Q: How does a small helical protein grip a surface that mixes lysines, arginines and acidic groups with only scattered hydrophobic side chains? That is the problem at this site on a restriction endonuclease from Hyphomicrobiales.

The target sequence is: MATEAPPISVDSQFTFEFFGRDALALSDTQNSLQKLVPSIGLLQKVQHRLIQLDDLSWRDFEVLIAEMLEADGYSVELMRGTKDDGVDVVAVKDFGVMGLMKSIWQAKKNHIDRKVGLSTVRELADTRLELKASKAFIVTTSFLTHGALQRVERDKFLLGKVDRDDLDKWIDRTLRSDI

The starting minibinder is: LTIEEVQQERQDELDFLPKITREVAAAAAAGDEEKLDDKQTWRADTLKEIAFLEEMLREMAAQ

Predicted complex (target, then binder):
């Protein structure tokens, strides 16, 4: 049942949870660190405000997205630094009788004051069609313009968005379900 | 989108452009290559969006 009994606590338990997760990742150390350090350490540091989302490199942002998708049960391919039709992450999940779902993800690490515009969403919609993906997502450290949001909503079964508020919630959920 | 909404989004991009242009110059002067890369990308995206919205306005006017 209570795999994660909520703590009473307070500064010392809060501090221990930071250390515990980072220390546990470090103490299982050589292989876990080499495989996961950019991923798990980044998630905890972002959640705990040790690193802001704005401080991530564009590549670390893509890795963060890939890690959260893997935690959600997707098989994930991180596209390597070259533009492949603007797609940064491809995630596939088997839903049994409903079949395979391929999603494509474009990461836009933006200044908080620069919203993702309509041109980006229209290009992603075309790319989804060309790649025959089930759904395509914009994920951003900022927000979408009114026009971009209208386009996503118009095609809400084929397009999605994850903005800064959505990212905060997603990071929290991923860390909470991690054991 | 109405014509007025497209014009407003274009103006928002135009208002951001001088800010990001100054930030690119500041990052270059500081030698901060990681921030410079980010800010150059944001400036390029801003210019691309402006061009896209301007083309959209021309298409809407040509109806």
């Amino acid at each position: 049942m209570a795999t994660e009994a909520p703590p009473i606590s307070v500064d010392s338990q809060f501090t221990f949870e930071f250390f515990g997760r980072d220390a546990l990742a470090l103490s299982d150390t050589q292989n876990s660190l080499q495989k996961l350090v950019p991923s798990i350490g980044l998630l905890q540091k972002v959640q705990h405000r040790l690193i802001q989302l704005d401080d991530l490199s564009w590549r670390d942002f893509e890795v963060l997205i890939a890690e959260m998708l893997e935690a959600d049960g997707y098989s994930v391919e991180l596209m390597r630094g070259t533009k492949d039709d603007g797609v940064d992450v491809v995630a596939v999940k088997d839903f049994g009788v409903m079949g395979l779902m391929k999603s494509i993800w474009q990461a836009k690490k933006n200044h908080i004051d620069r919203k993702v515009g309509l041109s980006t969403v229209r290009e992603l919609a075309d790319t989804r069609l060309e790649l025959k993906a089930s759904k395509a997502f914009i994920v951003t450290t900022s927000f979408l313009t009114h026009g971009a949001l209208q386009r996503v909503e118009r095609d809400k079964f084929l397009l999605g968005k994850v903005d800064r508020d959505d990212l905060d919630k997603w990071i929290d959920r991923t860390l909470r379900s991690d054991i | 989108l109405t014509i007025e909404e497209v014009q407003q989004e274009r103006q928002d991009e135009l208002d951001f452009l001088p800010k990001i242009t100054r930030e690119v110059a500041a990052a270059a002067a500081a030698g901060d290559e990681e921030k410079l890369d980010d800010k150059q990308t944001w400036r390029a995206d801003t210019l691309k969006e402006i061009a896209f919205l301007e083309e959209m306005l021309r298409e809407m006017a040509a109806q």

A: It has to pair charges and satisfy polar groups well enough to repay the loss of their water, here using two helices. All structures and outcomes that follow are computed, with no experimental confirmation.

Q: The starting design is the current lead. Would swapping its aspartate 45 to serine compromise its hold?

A: Yes, the predicted hold weakens. Asp45, on the second helix, forms a salt bridge with target Lys108 and a backbone hydrogen bond to target Arg114. Short, neutral serine only grazes Arg114, suggesting that this basic patch needs an acidic partner.

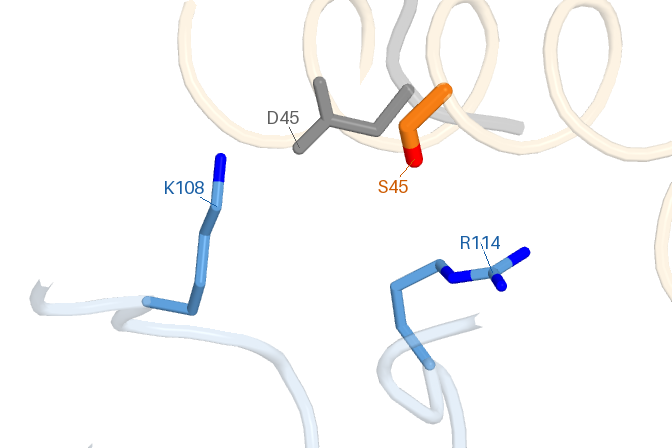
Aspartate 45 to serine near Lys108 and Arg114, with the old side chain gray, the new one orange and target residues blue. In every panel, a dashed line is a polar contact in that particular model; the text follows the consensus of the predictions, so the two can differ.

Q: Is glutamate 13 to tyrosine a stronger binder, a weaker one, or no change?

A: Essentially no change is predicted. The first helix loses its salt bridge from Glu13 to target Arg114, and tyrosine merely brushes target Gly117 and Thr145. The binder shifts, and new hydrogen bonds from its Glu5 and Glu9 to target His146 and Thr145 may compensate.

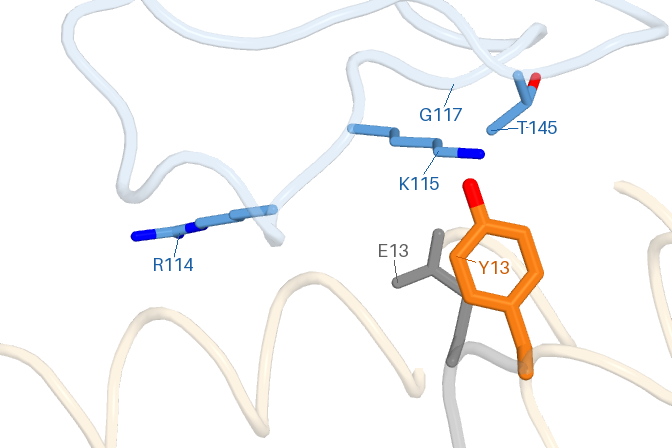
Glutamate 13 to tyrosine, with target Arg114, Gly117 and Thr145.

Q: Does glutamate 49 to alanine disrupt association?

A: Yes, modelled association suffers badly. Glu49, on the second helix, rests against target Gly117 and hydrogen-bonds to the backbone of Leu118 and Ser119, and to the serine's side chain. Carboxylates suit exposed backbone amides at the start of a helix. Alanine cannot make those bonds, which probably explains the loss.

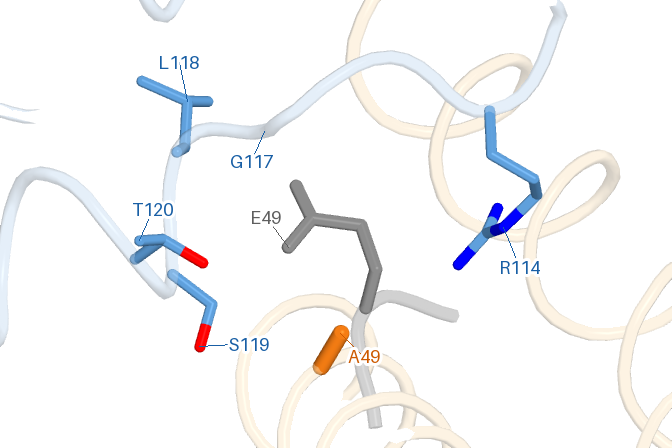
Glutamate 49 to alanine, with target Gly117, Leu118 and Ser119.

Q: Does the glutamate 13 to arginine mutant bind more tightly or more loosely than the current lead?

A: Far more loosely, by prediction. As with tyrosine, the bridge to target Arg114 goes and the binder shifts. Since tyrosine is tolerated, the likelier culprit is a positive charge brought near target Arg114 and Lys115.

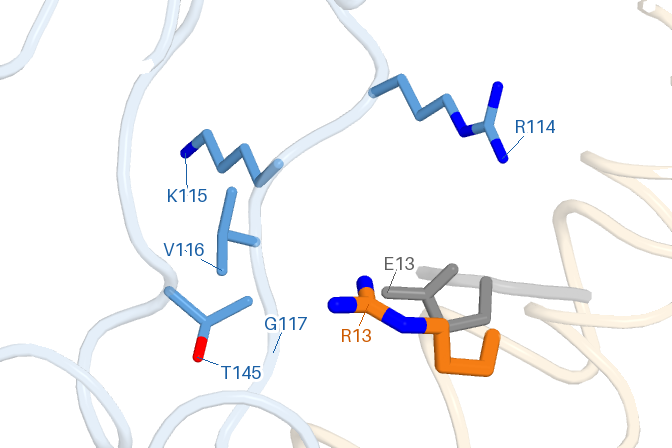
Glutamate 13 to arginine, with target Arg114, Lys115 and Thr145.

Q: Does binding survive glutamate 23 to leucine together with glutamate 49 to alanine?

A: No, predicted binding falls steeply, and the binder cannot be placed reliably. In the current lead, Glu23 on the first helix only skims target His111. Removing Glu49 is already very costly alone, so the leucine's own effect stays unknown.

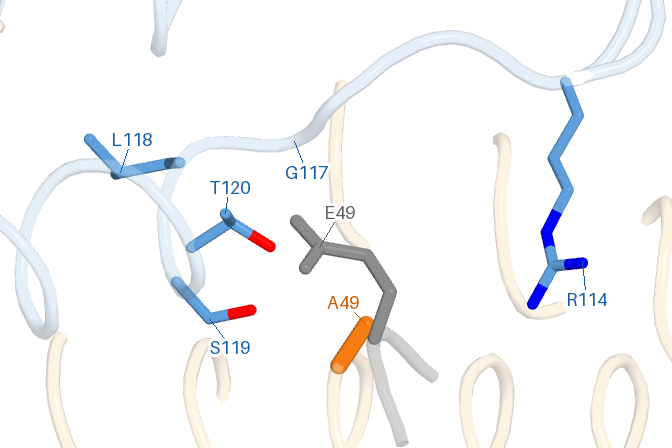
The glutamate 49 to alanine swap of this pair, with target Gly117, Leu118 and Ser119.

Q: Is lysine 48 to methionine likely to loosen the hold?

A: Yes, a looser hold is expected. Lys48 reaches from the second helix to form a salt bridge with target Glu123. Methionine has similar length but no charge and finds no lasting contact, so the charge seems to be what counts.

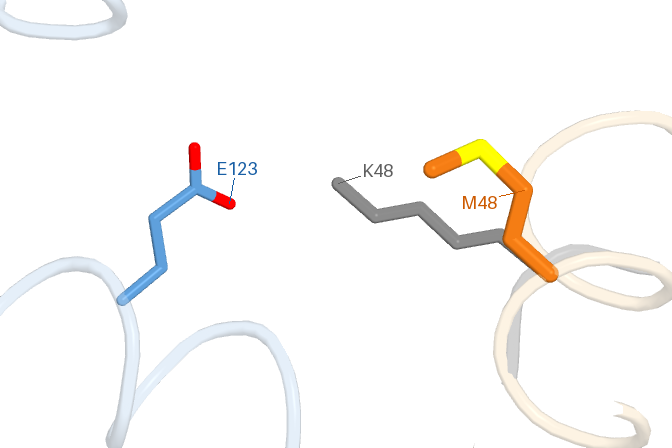
Lysine 48 to methionine, with target Glu123.

Q: Where does phenylalanine 52 to leucine fall: stronger, weaker or unchanged?

A: Weaker, as modelled. Phe52, late in the second helix, lies against target Leu118, Ser119 and Arg122, and leucine touches the same residues. A broad aromatic face may cover them better, although the binder also loses contacts elsewhere, including the bridge from its Lys19 to target Asp113.

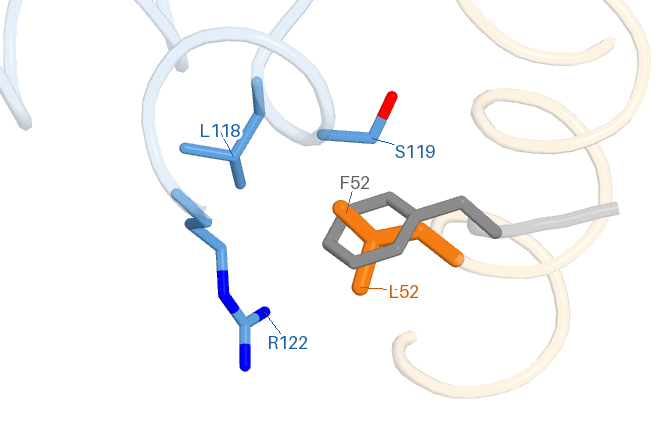
Phenylalanine 52 to leucine, with target Leu118, Ser119 and Arg122.

Q: Is association disrupted by glutamate 9 to leucine?

A: Yes, severely in the prediction. Glu9, on the first helix, hydrogen-bonds to the backbone of target Gly147, while leucine hardly meets Gly147 or Thr145. Distant salt bridges to target Asp113 and Lys109 vanish too. A hydrophobic side chain seems poorly suited to this polar spot.

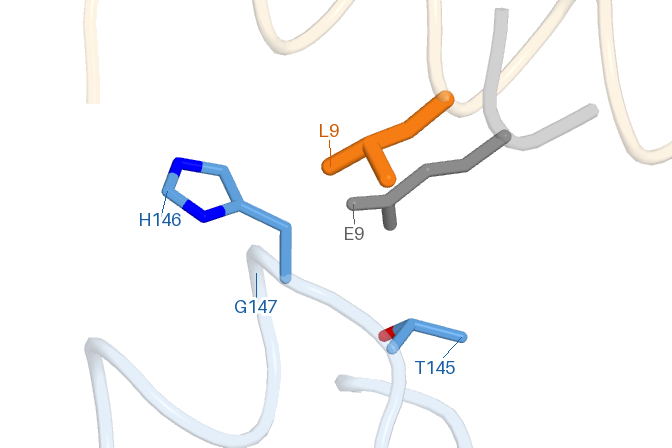
Glutamate 9 to leucine, with target Thr145, His146 and Gly147.

Q: Is binding tighter or looser with phenylalanine 16 to tyrosine?

A: Tighter, by prediction, so this mutant becomes the current lead. Phe16, on the first helix, sits against target His111, Asp113 and Arg114, whereas tyrosine leans on Arg114 alone. Binder Trp42 gains a hydrogen bond to target Asn110 and contact with Arg114, while binder Asp45 loses its backbone bond. A hydroxyl may suit this polar loop, but the contacts do not clearly explain the gain.

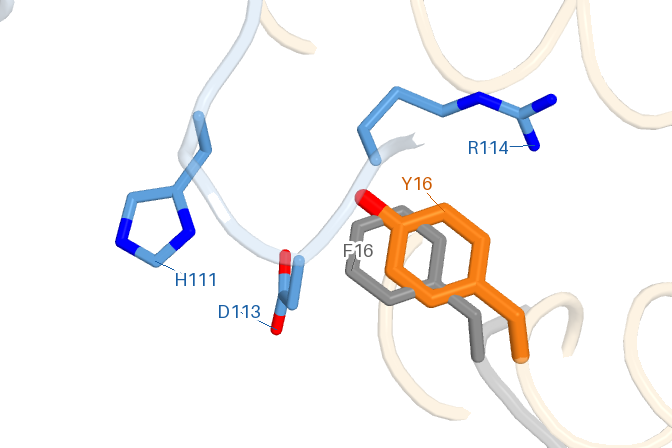
Phenylalanine 16 to tyrosine, with target His111, Asp113 and Arg114.

Q: Does binding stay intact with threonine 41 to arginine?

A: Yes, predicted binding is about the same, and the swap is not kept. Neither side chain at this second-helix position makes a persistent contact with the target, so the added charge apparently goes unused.

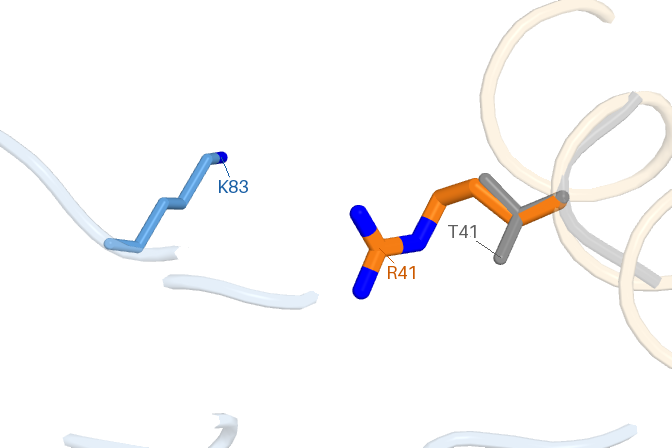
Threonine 41 to arginine, with target Lys83.

Q: Would aspartate 37 to tryptophan plus phenylalanine 52 to asparagine compromise the hold?

A: Yes, the computed hold is much weaker. Binder residue 37, on the second helix, just brushes target Trp58 in either form. Asn52 keeps target Ser119 and gains a hydrogen bond to Glu123, but leaves Leu118 and Arg122. That fits the earlier hint that a large hydrophobic face matters, though the two swaps cannot be separated.

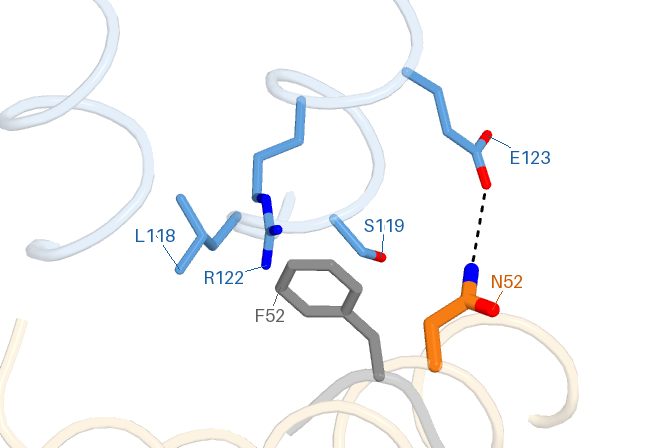
The phenylalanine 52 to asparagine swap of this pair, with target Leu118, Ser119, Arg122 and Glu123.

Q: Is lysine 19 to glycine with lysine 48 to leucine stronger, weaker or no different?

A: Much weaker in the prediction, with no dependable binding arrangement. The swaps remove the charges that pair binder Lys19 with target Asp113 and binder Lys48 with target Glu123. Glycine may also destabilize the first helix, but how the damage divides is unknown.

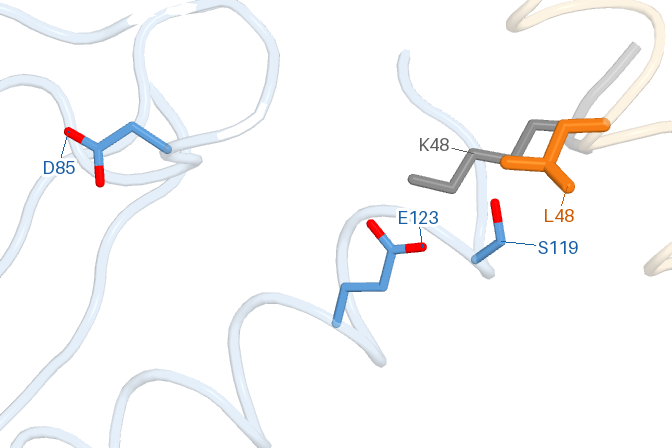
The lysine 48 to leucine swap of this pair, with target Asp85, Ser119 and Glu123.

Q: Do threonine 41 to arginine and tryptophan 42 to glutamate together disrupt association?

A: No, modelled association improves, and both swaps join the current lead. Arg41 now lies against target Trp58 and forms a salt bridge with Glu62. Its neighbor Trp42 covers target Asn110, His111 and Arg114 and hydrogen-bonds to Asn110 and the Lys109 backbone; Glu42 instead bonds to the His111 backbone. Binder Asp38 gives up target Lys109 for Ser57 and Trp58.

Arginine alone brings no gain, so removing the bulky ring may let the helix settle where Arg41 finds partners. Glutamate is never tested alone, so the credit goes to the pair.

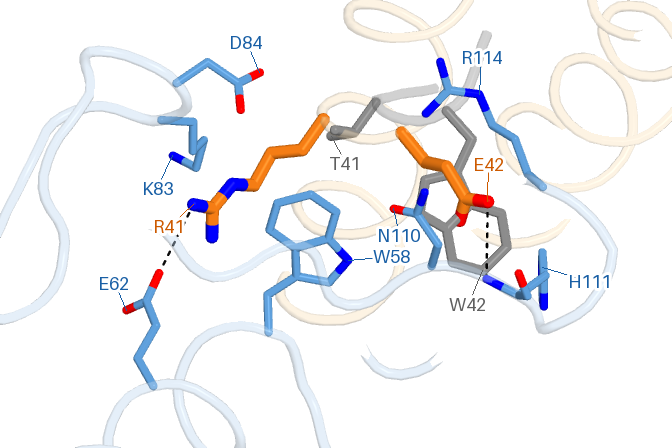
Threonine 41 to arginine and tryptophan 42 to glutamate, with target Trp58, Glu62, Asn110, His111 and Arg114.

Q: Do glutamate 9 to glutamine and glutamate 34 to glutamine tighten or loosen binding?

A: Neither; predicted binding is about equal, and the current lead stands. Gln9 trades the bond to target Gly147 for contact with Thr145, while residue 34, on the second helix, keeps touching target Ser57. Given leucine's result, position 9 seems to need polarity more than a charge or that particular bond.

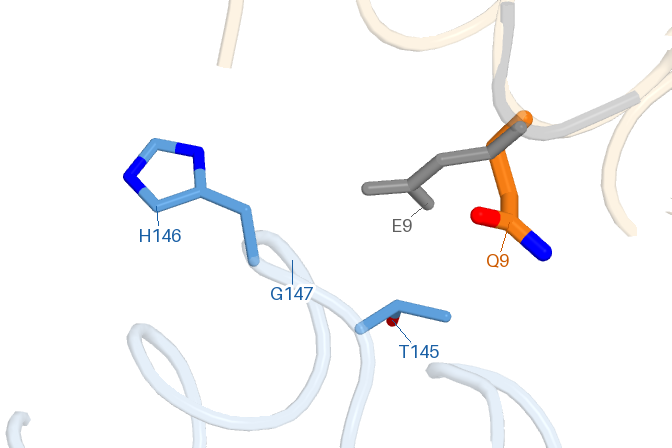
The glutamate 9 to glutamine swap of this pair, with target Thr145, His146 and Gly147.

Q: Does binding survive lysine 39 to leucine?

A: Yes, and it is predicted to improve, so the swap is kept. Lys39, on the second helix, has no stable target partner, and leucine only grazes target His111. However, binder Glu42 gains another hydrogen bond to that histidine. The benefit may be indirect, from removing a positive charge near both Glu42 and a basic target loop.

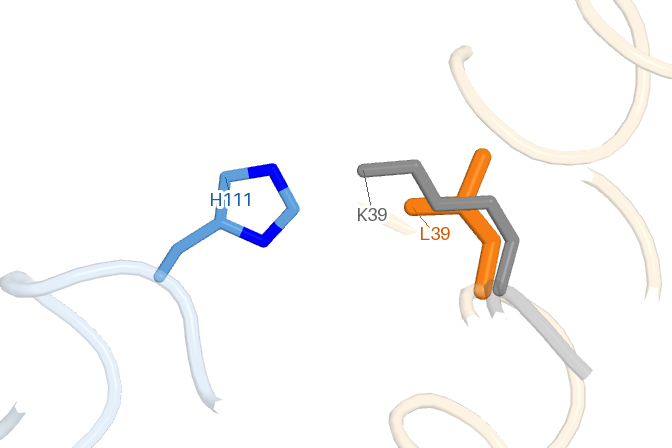
Lysine 39 to leucine, with target His111.

Q: Which design comes out best overall?

A: The one carrying Tyr16, Leu39, Arg41 and Glu42. It is predicted to bind far better than the start, with a confidently modelled interface in which Tyr16 also hydrogen-bonds to target His111.

Its sequence is: LTIEEVQQERQDELDYLPKITREVAAAAAAGDEEKLDDLQRERADTLKEIAFLEEMLREMAAQ

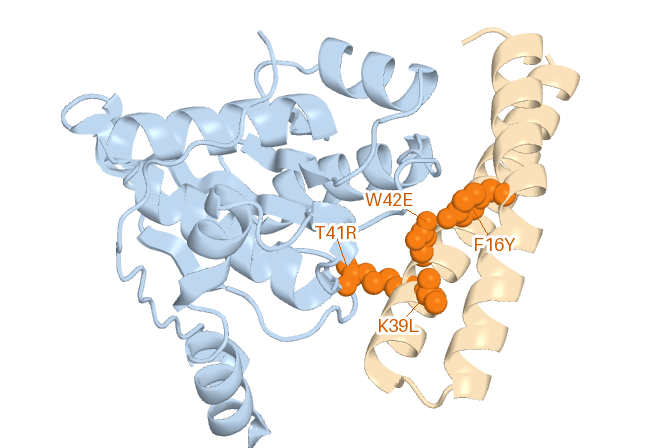
The whole final complex, with the target pale blue, the binder pale orange and side chains that differ from the start as orange spheres.

Q: What does this target want from a binder?

A: The predictions favor a second helix with matched charges: Glu49 for the target backbone at Leu118 and Ser119, Asp45 for target Lys108, and Lys48 for target Glu123. They favor aromatic Phe52 over target Leu118 and Arg122, and Arg41 paired with Glu42 to reach target Trp58, Glu62 and His111, with leucine rather than lysine at binder position 39. On the first helix, they prefer tyrosine at 16 and a polar residue at 9.

They argue against a positive charge at binder position 13, a hydrophobic residue at 9, a smaller side chain at 52, and removing the charged groups at 45, 48 or 49.